Target, a DUF493 domain-containing protein from a Lentisphaerota bacterium: MQPFAIDEAEVYPATHHFRIIITAGSASRGAIEALLADFTVASPLQAGHASAGGRYQSLQVAVHLPCRADHLRLDQALRAIKGVRILL

Starting nanobody, numbered sequentially along the chain: QVQLVESGGGLVQAGGSLRLSCAASGYTSSIVFMGWYRQAPGKERELVAGINLRSGEAYYADSVKGRFTISRDNAKNTVYLQMNSLKPEDTAVYYCAALIRGEVAKIYWGQGTQVTVSS

In silico complex, binder last:
């Protein structure tokens, strides 16, 4: 099992980089910040590229994640916010 | 488990003001963020103002900055949206929303209140 699967100890703890897509100019950054308060943020949430046509804005954040369970919880929590999409 | 009750919508002329309120009740201890979404006909629901209930920090969409102000009362379960210098483009149904954290994060919605701005 372990030689052929990702060993959680070899992947976590780690700093993971997320790209998050919101509607450009929306207040959704605030909802994201509220969820991130429960996590250890290694690099603060910052604006990235706007999409073609300018309708969407990417945000980037780096989060220190102790384990896969915390990674999945953060991913699920971010996806619960209406109008938010995660690329990676 | 959380109920949101909005009030304060109505018809107003351009340049006018309205104040929306949203009271949260039920299991409110897990609410981390409250805000106002709006939805105009044929458009997607968008978050225009929100407040972090732990820090008190307010967030605004670019389209409303300087005109709208979100605030909360001392009980922290009621939020207000003061809408000034209203434009016809602000016409929409406004929904209060509460973001709950816990084992499974969730968003709760009010029933919505109509704001109509005539030119």
């Amino acid at each position: 099992m372990q030689p052929f699967a990702i060993d959680e100890a070899e992947v976590y703890p780690a700093t993971h980089h997320f790209r998050i897509i919101i509607t450009a100019g929306s207040a959704s950054r605030g909802a994201i910040e509220a969820l991130l308060a429960d996590f250890t943020v290694a690099s603060p949430l910052q604006a990235g590229h706007a999409s073609a046509g300018g309708r969407y804005q990417s945000l980037q954040v780096a989060v220190h994640l102790p384990c896969r369970a915390d990674h999945l919880r953060l991913d699920q929590a971010l996806r619960a916010i209406k109008g938010v999409r995660i690329l990676l | 488990q959380v109920q949101l009750v909005e009030s304060g919508g109505g018809l107003v002329q351009a340049g006018g003001s309205l104040r929306l309120s949203c009271a949260a009740s039920g299991y409110t201890s897990s609410i981390v963020f409250m805000g106002w979404y709006r939805q105009a006909p044929g458009k997607e629901r968008e978050l225009v103002a929100g407040i972090n209930l732990r820090s008190g920090e307010a967030y605004y969409a670019d389209s409303v900055k300087g005109r709208f102000t979100i605030s909360r009362d001392n009980a922290k379960n009621t939020v207000y949206l003061q809408m000034n210098s209203l434009k016809p483009e602000d016409t929409a149904v406004y929904y209060c929303a509460a973001l709950i954290r816990g084992e499974v994060a969730k968003i709760y919605w009010g029933q919505g209140t109509q704001v109509t701005v005539s030119s």

All structures and effects described here were predicted by computer, and none was measured.

## Design 1: p.Arg54Tyr

The p.Arg54Tyr variant's predicted grip on the target was far looser than the starting nanobody's. In the binder's CDR2, Arg54 had formed a salt bridge with target Asp38 and a hydrogen bond to the backbone of target Ala34. Tyrosine has no positive charge to offer the aspartate, which may explain why the variant could not be placed reliably on the target. The starting sequence remained the working design.

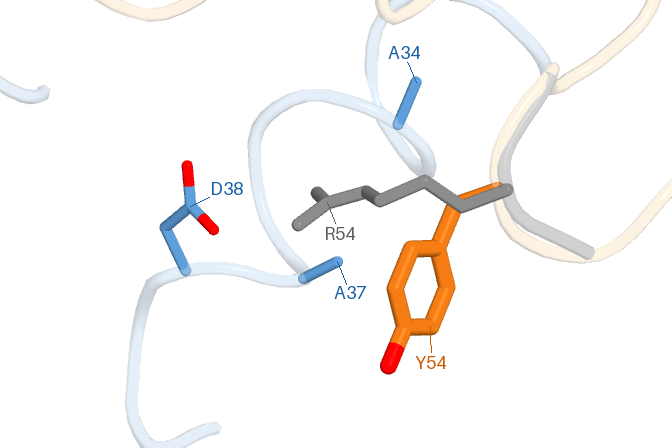
The p.Arg54Tyr variant is laid onto the earlier pose near target Ala34, Ala37 and Asp38, with the old side chain gray, the new one orange and target residues blue. In every panel, a dashed line is a polar contact in that particular model; a bond that most other predictions lack is treated as absent in the text.

## Design 2: p.Asn52Ser

The predicted consequence of p.Asn52Ser was greatly weakened binding. Asn52, also in CDR2, had only grazed target Ala34, yet with the shorter serine no dependable binding arrangement emerged. So light a contact does not explain the loss, though the asparagine may have helped shape its own loop. Asn52 stayed.

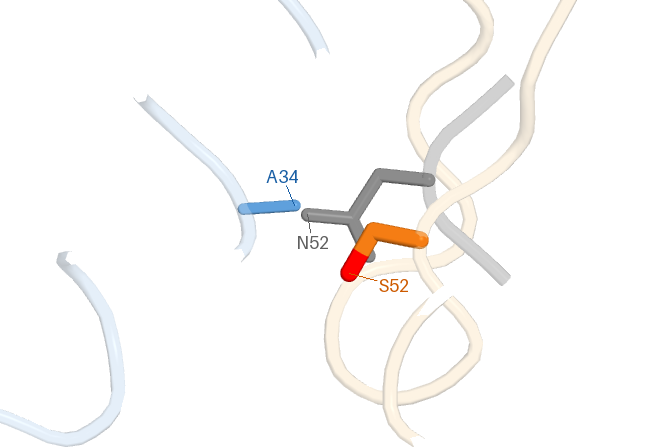
The p.Asn52Ser change is shown beside target Ala34.

## Design 3: p.Arg101Asp

In the p.Arg101Asp variant, the modelled association with the target was much weaker than in the working design. Arg101 in CDR3 had rested against target Asp38 and formed a salt bridge with it. The variant's position on the target was uncertain, but reversing the charge would be expected to turn that attraction into repulsion. The change was dropped.

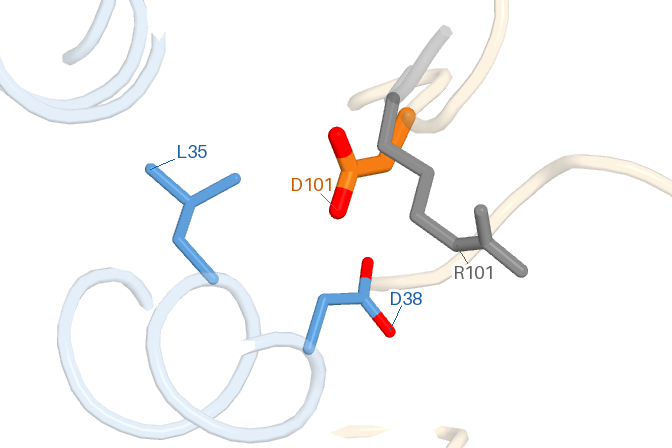
The p.Arg101Asp variant is laid onto the earlier pose near target Leu35 and Asp38.

## Design 4: p.Ile107Met

What p.Ile107Met produced was much tighter predicted binding. Ile107 in CDR3 had just brushed target Ala80, whereas methionine packed against Ile81 and Lys82 in the target loop that follows. Its longer, unbranched side chain probably reached nonpolar surface that isoleucine could not.

Elsewhere, binder Asn52 settled against target Ala34, while binder Arg101 lost its packing with target Asp38 but kept the salt bridge. This variant became the working design.

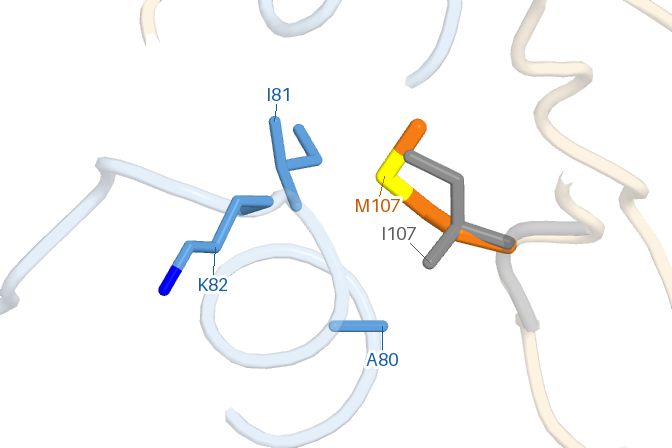
The p.Ile107Met change is shown with target Ala80, Ile81 and Lys82.

## Design 5: p.Tyr59Gln

Honestly, p.Tyr59Gln looked like a wash in the prediction. Tyr59 in CDR2 had lain against target Gly30, and glutamine kept that contact while also reaching target Arg29. The aromatic ring therefore seemed dispensable, although the added contact brought no clear benefit. The working design kept tyrosine.

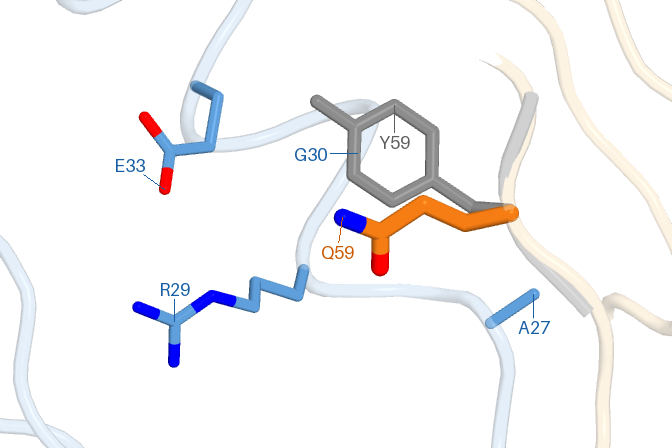
The p.Tyr59Gln change is shown with target Ala27, Arg29, Gly30 and Glu33.

## Design 6: p.Arg54Val

With p.Arg54Val, the predicted grip was looser than the working design's. Valine made no lasting contact with the target, so the salt bridge to Asp38 and the hydrogen bond to the Ala34 backbone both disappeared. Taken with the earlier tyrosine, this suggested that the position needed arginine's combination of reach and positive charge. Arg54 was retained.

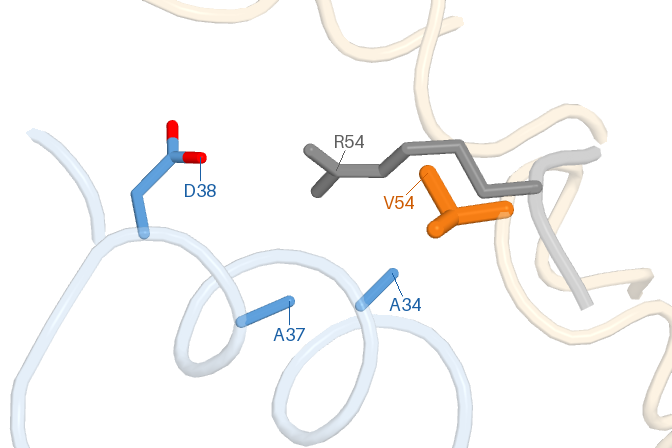
The p.Arg54Val change is shown with target Ala34, Ala37 and Asp38.

## Design 7: p.Phe33Tyr

The computed consequence of p.Phe33Tyr was a large loss of binding. Phe33 in CDR1 had covered Gly30, Ala31 and Ala34, a patch of target helix whose small residues let a ring lie close. Tyrosine adds only a hydroxyl, but the variant had no trustworthy placement on the target. A snug, nonpolar site may have offered that group neither room nor a hydrogen-bonding partner. The change was set aside.

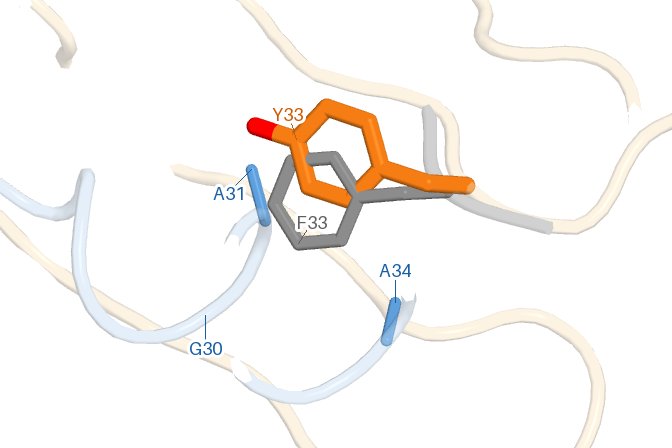
The p.Phe33Tyr variant is laid onto the earlier pose near target Gly30, Ala31 and Ala34.

## Design 8: p.Lys106Tyr

In the p.Lys106Tyr variant, predicted binding was far weaker than in the working design. Lys106 in CDR3 had made only glancing contact with target Ala80, and tyrosine found no consistent partner, although binder Arg101 regained its packing against target Asp38. These contacts do not account for so large a drop. Lysine's charge or its effect on the loop's shape may have mattered, and it stayed.

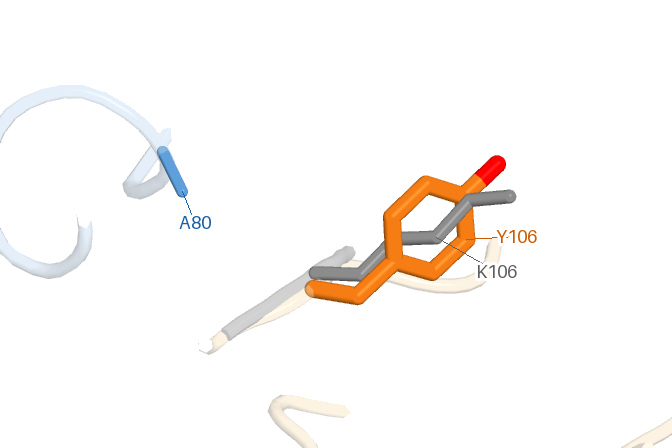
The p.Lys106Tyr change is shown beside target Ala80.

## Design 9: p.Leu99Val

What p.Leu99Val produced in the model was much weaker binding. Leu99 in CDR3 had packed against both Leu35 and Ile81, spanning two hydrophobic target residues far apart in sequence. Valine, one carbon shorter, lost both and merely skimmed target Ala31. Binder Arg54 also lost its hydrogen bond to the target's Ala34 backbone. Being hydrophobic was apparently not enough without the length to fill the space, and Leu99 was kept.

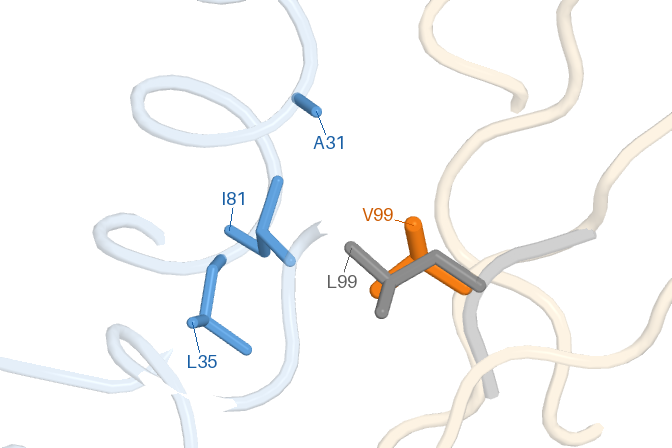
The p.Leu99Val change is shown with target Ala31, Leu35 and Ile81.

## Design 10: p.Tyr59Leu

Frankly, p.Tyr59Leu looked like a long step backward in predicted binding. Where tyrosine had rested on target Gly30, leucine left the complex without a well-defined arrangement. Because glutamine had been tolerated, losing the ring was unlikely to be the whole cause. Tyrosine and glutamine both end in flat groups with polar atoms, which may suit this spot better than leucine's branched, oily tip. Tyr59 remained.

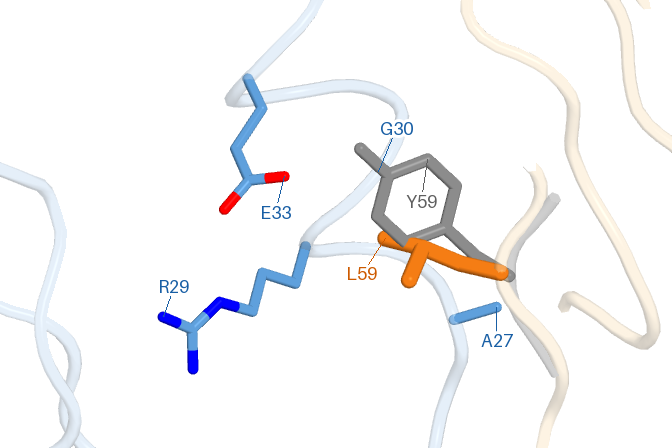
The p.Tyr59Leu change is shown with target Ala27, Arg29, Gly30 and Glu33.

## Design 11: p.Phe33Leu

The p.Phe33Leu variant's modelled grip was far looser than the working design's. Leucine lost target Gly30 and only grazed Ala31 and Ala34. Binder Leu47 and Arg54 lost their hydrogen bonds to the backbones of target Ala27 and Ala34, respectively, and binder Glu57 came near the like-charged target Glu33.

Binder Asn52 traded packing on target Ala34 for a hydrogen bond to its backbone, and binder Tyr59 gained contact with target Ala31, but these did not compensate. The scattered effects suggested that the phenyl ring helped seat the whole nanobody. Phe33 stayed.

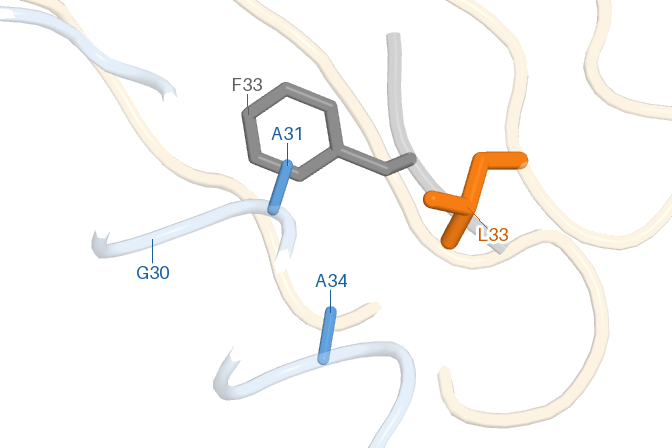
The p.Phe33Leu change is shown with target Gly30, Ala31 and Ala34.

## Design 12: p.Phe33Trp

The predicted consequence of p.Phe33Trp was sharply weakened binding. Tryptophan packed against target Ala31 and Ala34 but lost Gly30. Again the backbone hydrogen bond from binder Leu47 to target Ala27 broke, and binder Glu57 approached target Glu33.

Binder Leu47 and Tyr59 picked up target Ser28 and Arg29, respectively, while binder Ala61 lost target Ser26 and binder Met107 lost target Lys82. With smaller and larger replacements both faring badly, the site appeared to need phenylalanine's particular shape. The working design was unchanged.

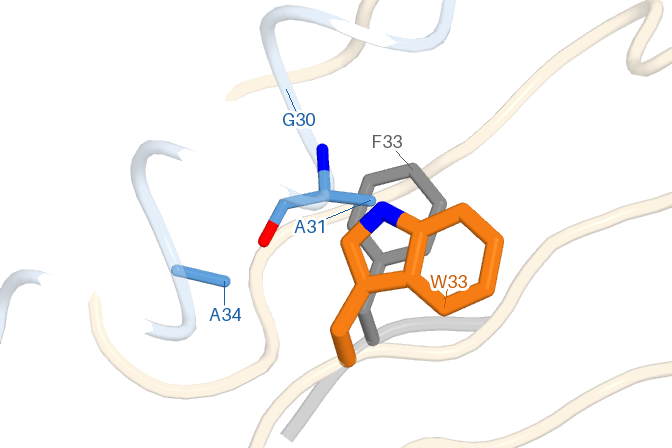
The p.Phe33Trp change is shown with target Gly30, Ala31 and Ala34.

## Design 13: p.Ala105Phe

In the p.Ala105Phe variant, predicted binding was stronger than in the working design. Ala105 in CDR3 had packed only against target Ala77. Phenylalanine kept that contact and a backbone hydrogen bond to target Gln76, and extended to target Leu35, Asp38 and Arg73. The ring probably filled space between the two target helices that alanine had left empty.

Binder Gly102 gained a backbone hydrogen bond to target Arg73, and binder Arg54 and Arg101 packed against target Ala37 and Asp38, respectively. Although binder Met107 lost its contact with target Lys82, this became the working design, carrying both Phe105 and Met107.

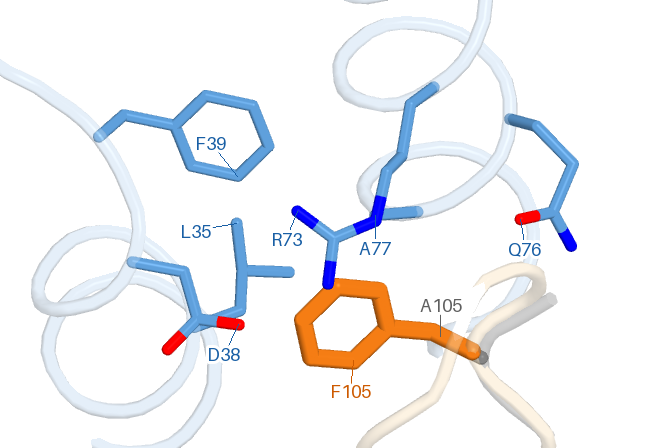
The p.Ala105Phe change is shown with target Leu35, Asp38, Phe39, Arg73, Gln76 and Ala77.

## Design 14: p.Phe105Tyr

What p.Phe105Tyr produced was essentially unaltered predicted binding. Tyrosine preserved the contacts with target Arg73, Gln76 and Ala77 and formed a hydrogen bond with Asp38. However, it gave up packing against target Leu35 and Asp38, and binder Arg54 lost target Ala37. The polar gain may simply have offset the lost packing. Unlike at binder position 33, a hydroxyl found a partner and was tolerated, but the working design kept Phe105.

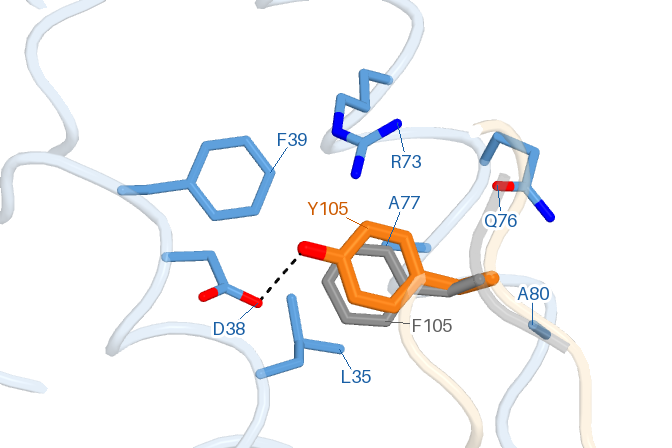
The p.Phe105Tyr change is shown with target Leu35, Asp38, Phe39, Arg73, Gln76, Ala77 and Ala80.

## Design 15: p.Phe33Leu

With Phe105 now present, p.Phe33Leu again looked like a major step backward in the prediction. Leucine packed against target Ala31 and Ala34 this time but still missed Gly30. As before, binder Leu47 and Arg54 lost their hydrogen bonds to the target backbone, and binder Glu57 drew near target Glu33. Binder Arg54 also lost target Ala37.

A new salt bridge between binder Glu44 and target Arg85, and contact between binder Tyr59 and target Ala31, did not make up the difference. Better CDR3 packing apparently could not stand in for Phe33, which was retained.

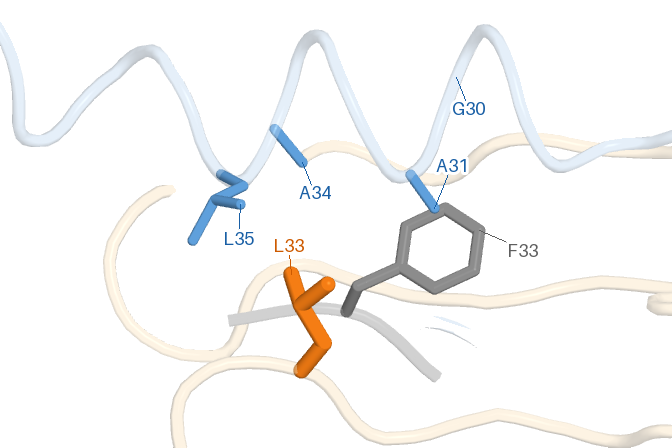
The p.Phe33Leu change is shown with target Gly30, Ala31, Ala34 and Leu35.

## Design 16: p.Val104Ile

The p.Val104Ile variant's predicted grip was about the same as the working design's. Valine and isoleucine at this CDR3 position both rested against target Gln76, and the extra carbon seemed to find nothing new to cover. Val104 stayed.

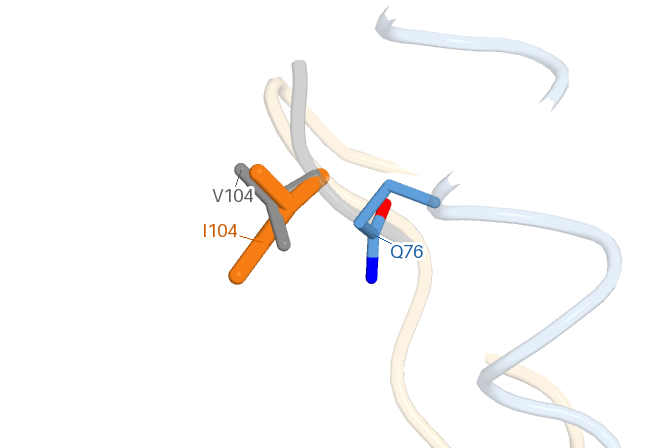
The p.Val104Ile change is shown beside target Gln76.

## What the predictions favored

The best design overall was p.Ala105Phe/p.Ile107Met, with a confidently modelled interface and much stronger predicted binding than the start.

Its sequence was: QVQLVESGGGLVQAGGSLRLSCAASGYTSSIVFMGWYRQAPGKERELVAGINLRSGEAYYADSVKGRFTISRDNAKNTVYLQMNSLKPEDTAVYYCAALIRGEVFKMYWGQGTQVTVSS

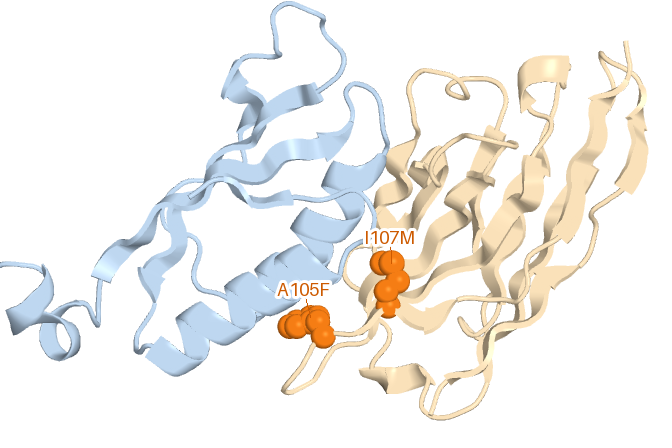
The whole final complex is shown with the target pale blue, the binder pale orange and the side chains introduced by p.Ala105Phe/p.Ile107Met as orange spheres.

The predictions favored a binder that fitted nonpolar side chains closely against the target's two helices and the adjoining loop. That meant phenylalanine at binder position 33 over target Gly30, Ala31 and Ala34, and leucine at 99 against target Leu35 and Ile81. It also meant an aromatic ring at 105 between the helices and methionine at 107 reaching target Ile81. Around target Asp38, they favored positive charge from binder Arg54 and Arg101.

The framework contributed too, though it was never varied. Binder Leu47, Ala61 and Asp62 met target Ala27, Ser26 and Gly25, while binder Tyr37 and Trp109 rested on target Lys82. There was some latitude at binder position 59 (tyrosine or glutamine), 104 (valine or isoleucine) and 105 (phenylalanine or tyrosine).

The predictions argued against resizing Phe33, shortening Leu99, putting leucine at 59, or removing or reversing the charges facing target Asp38. They also favored keeping binder Asn52 and Lys106, whose replacements were costly despite their modest contacts with the target.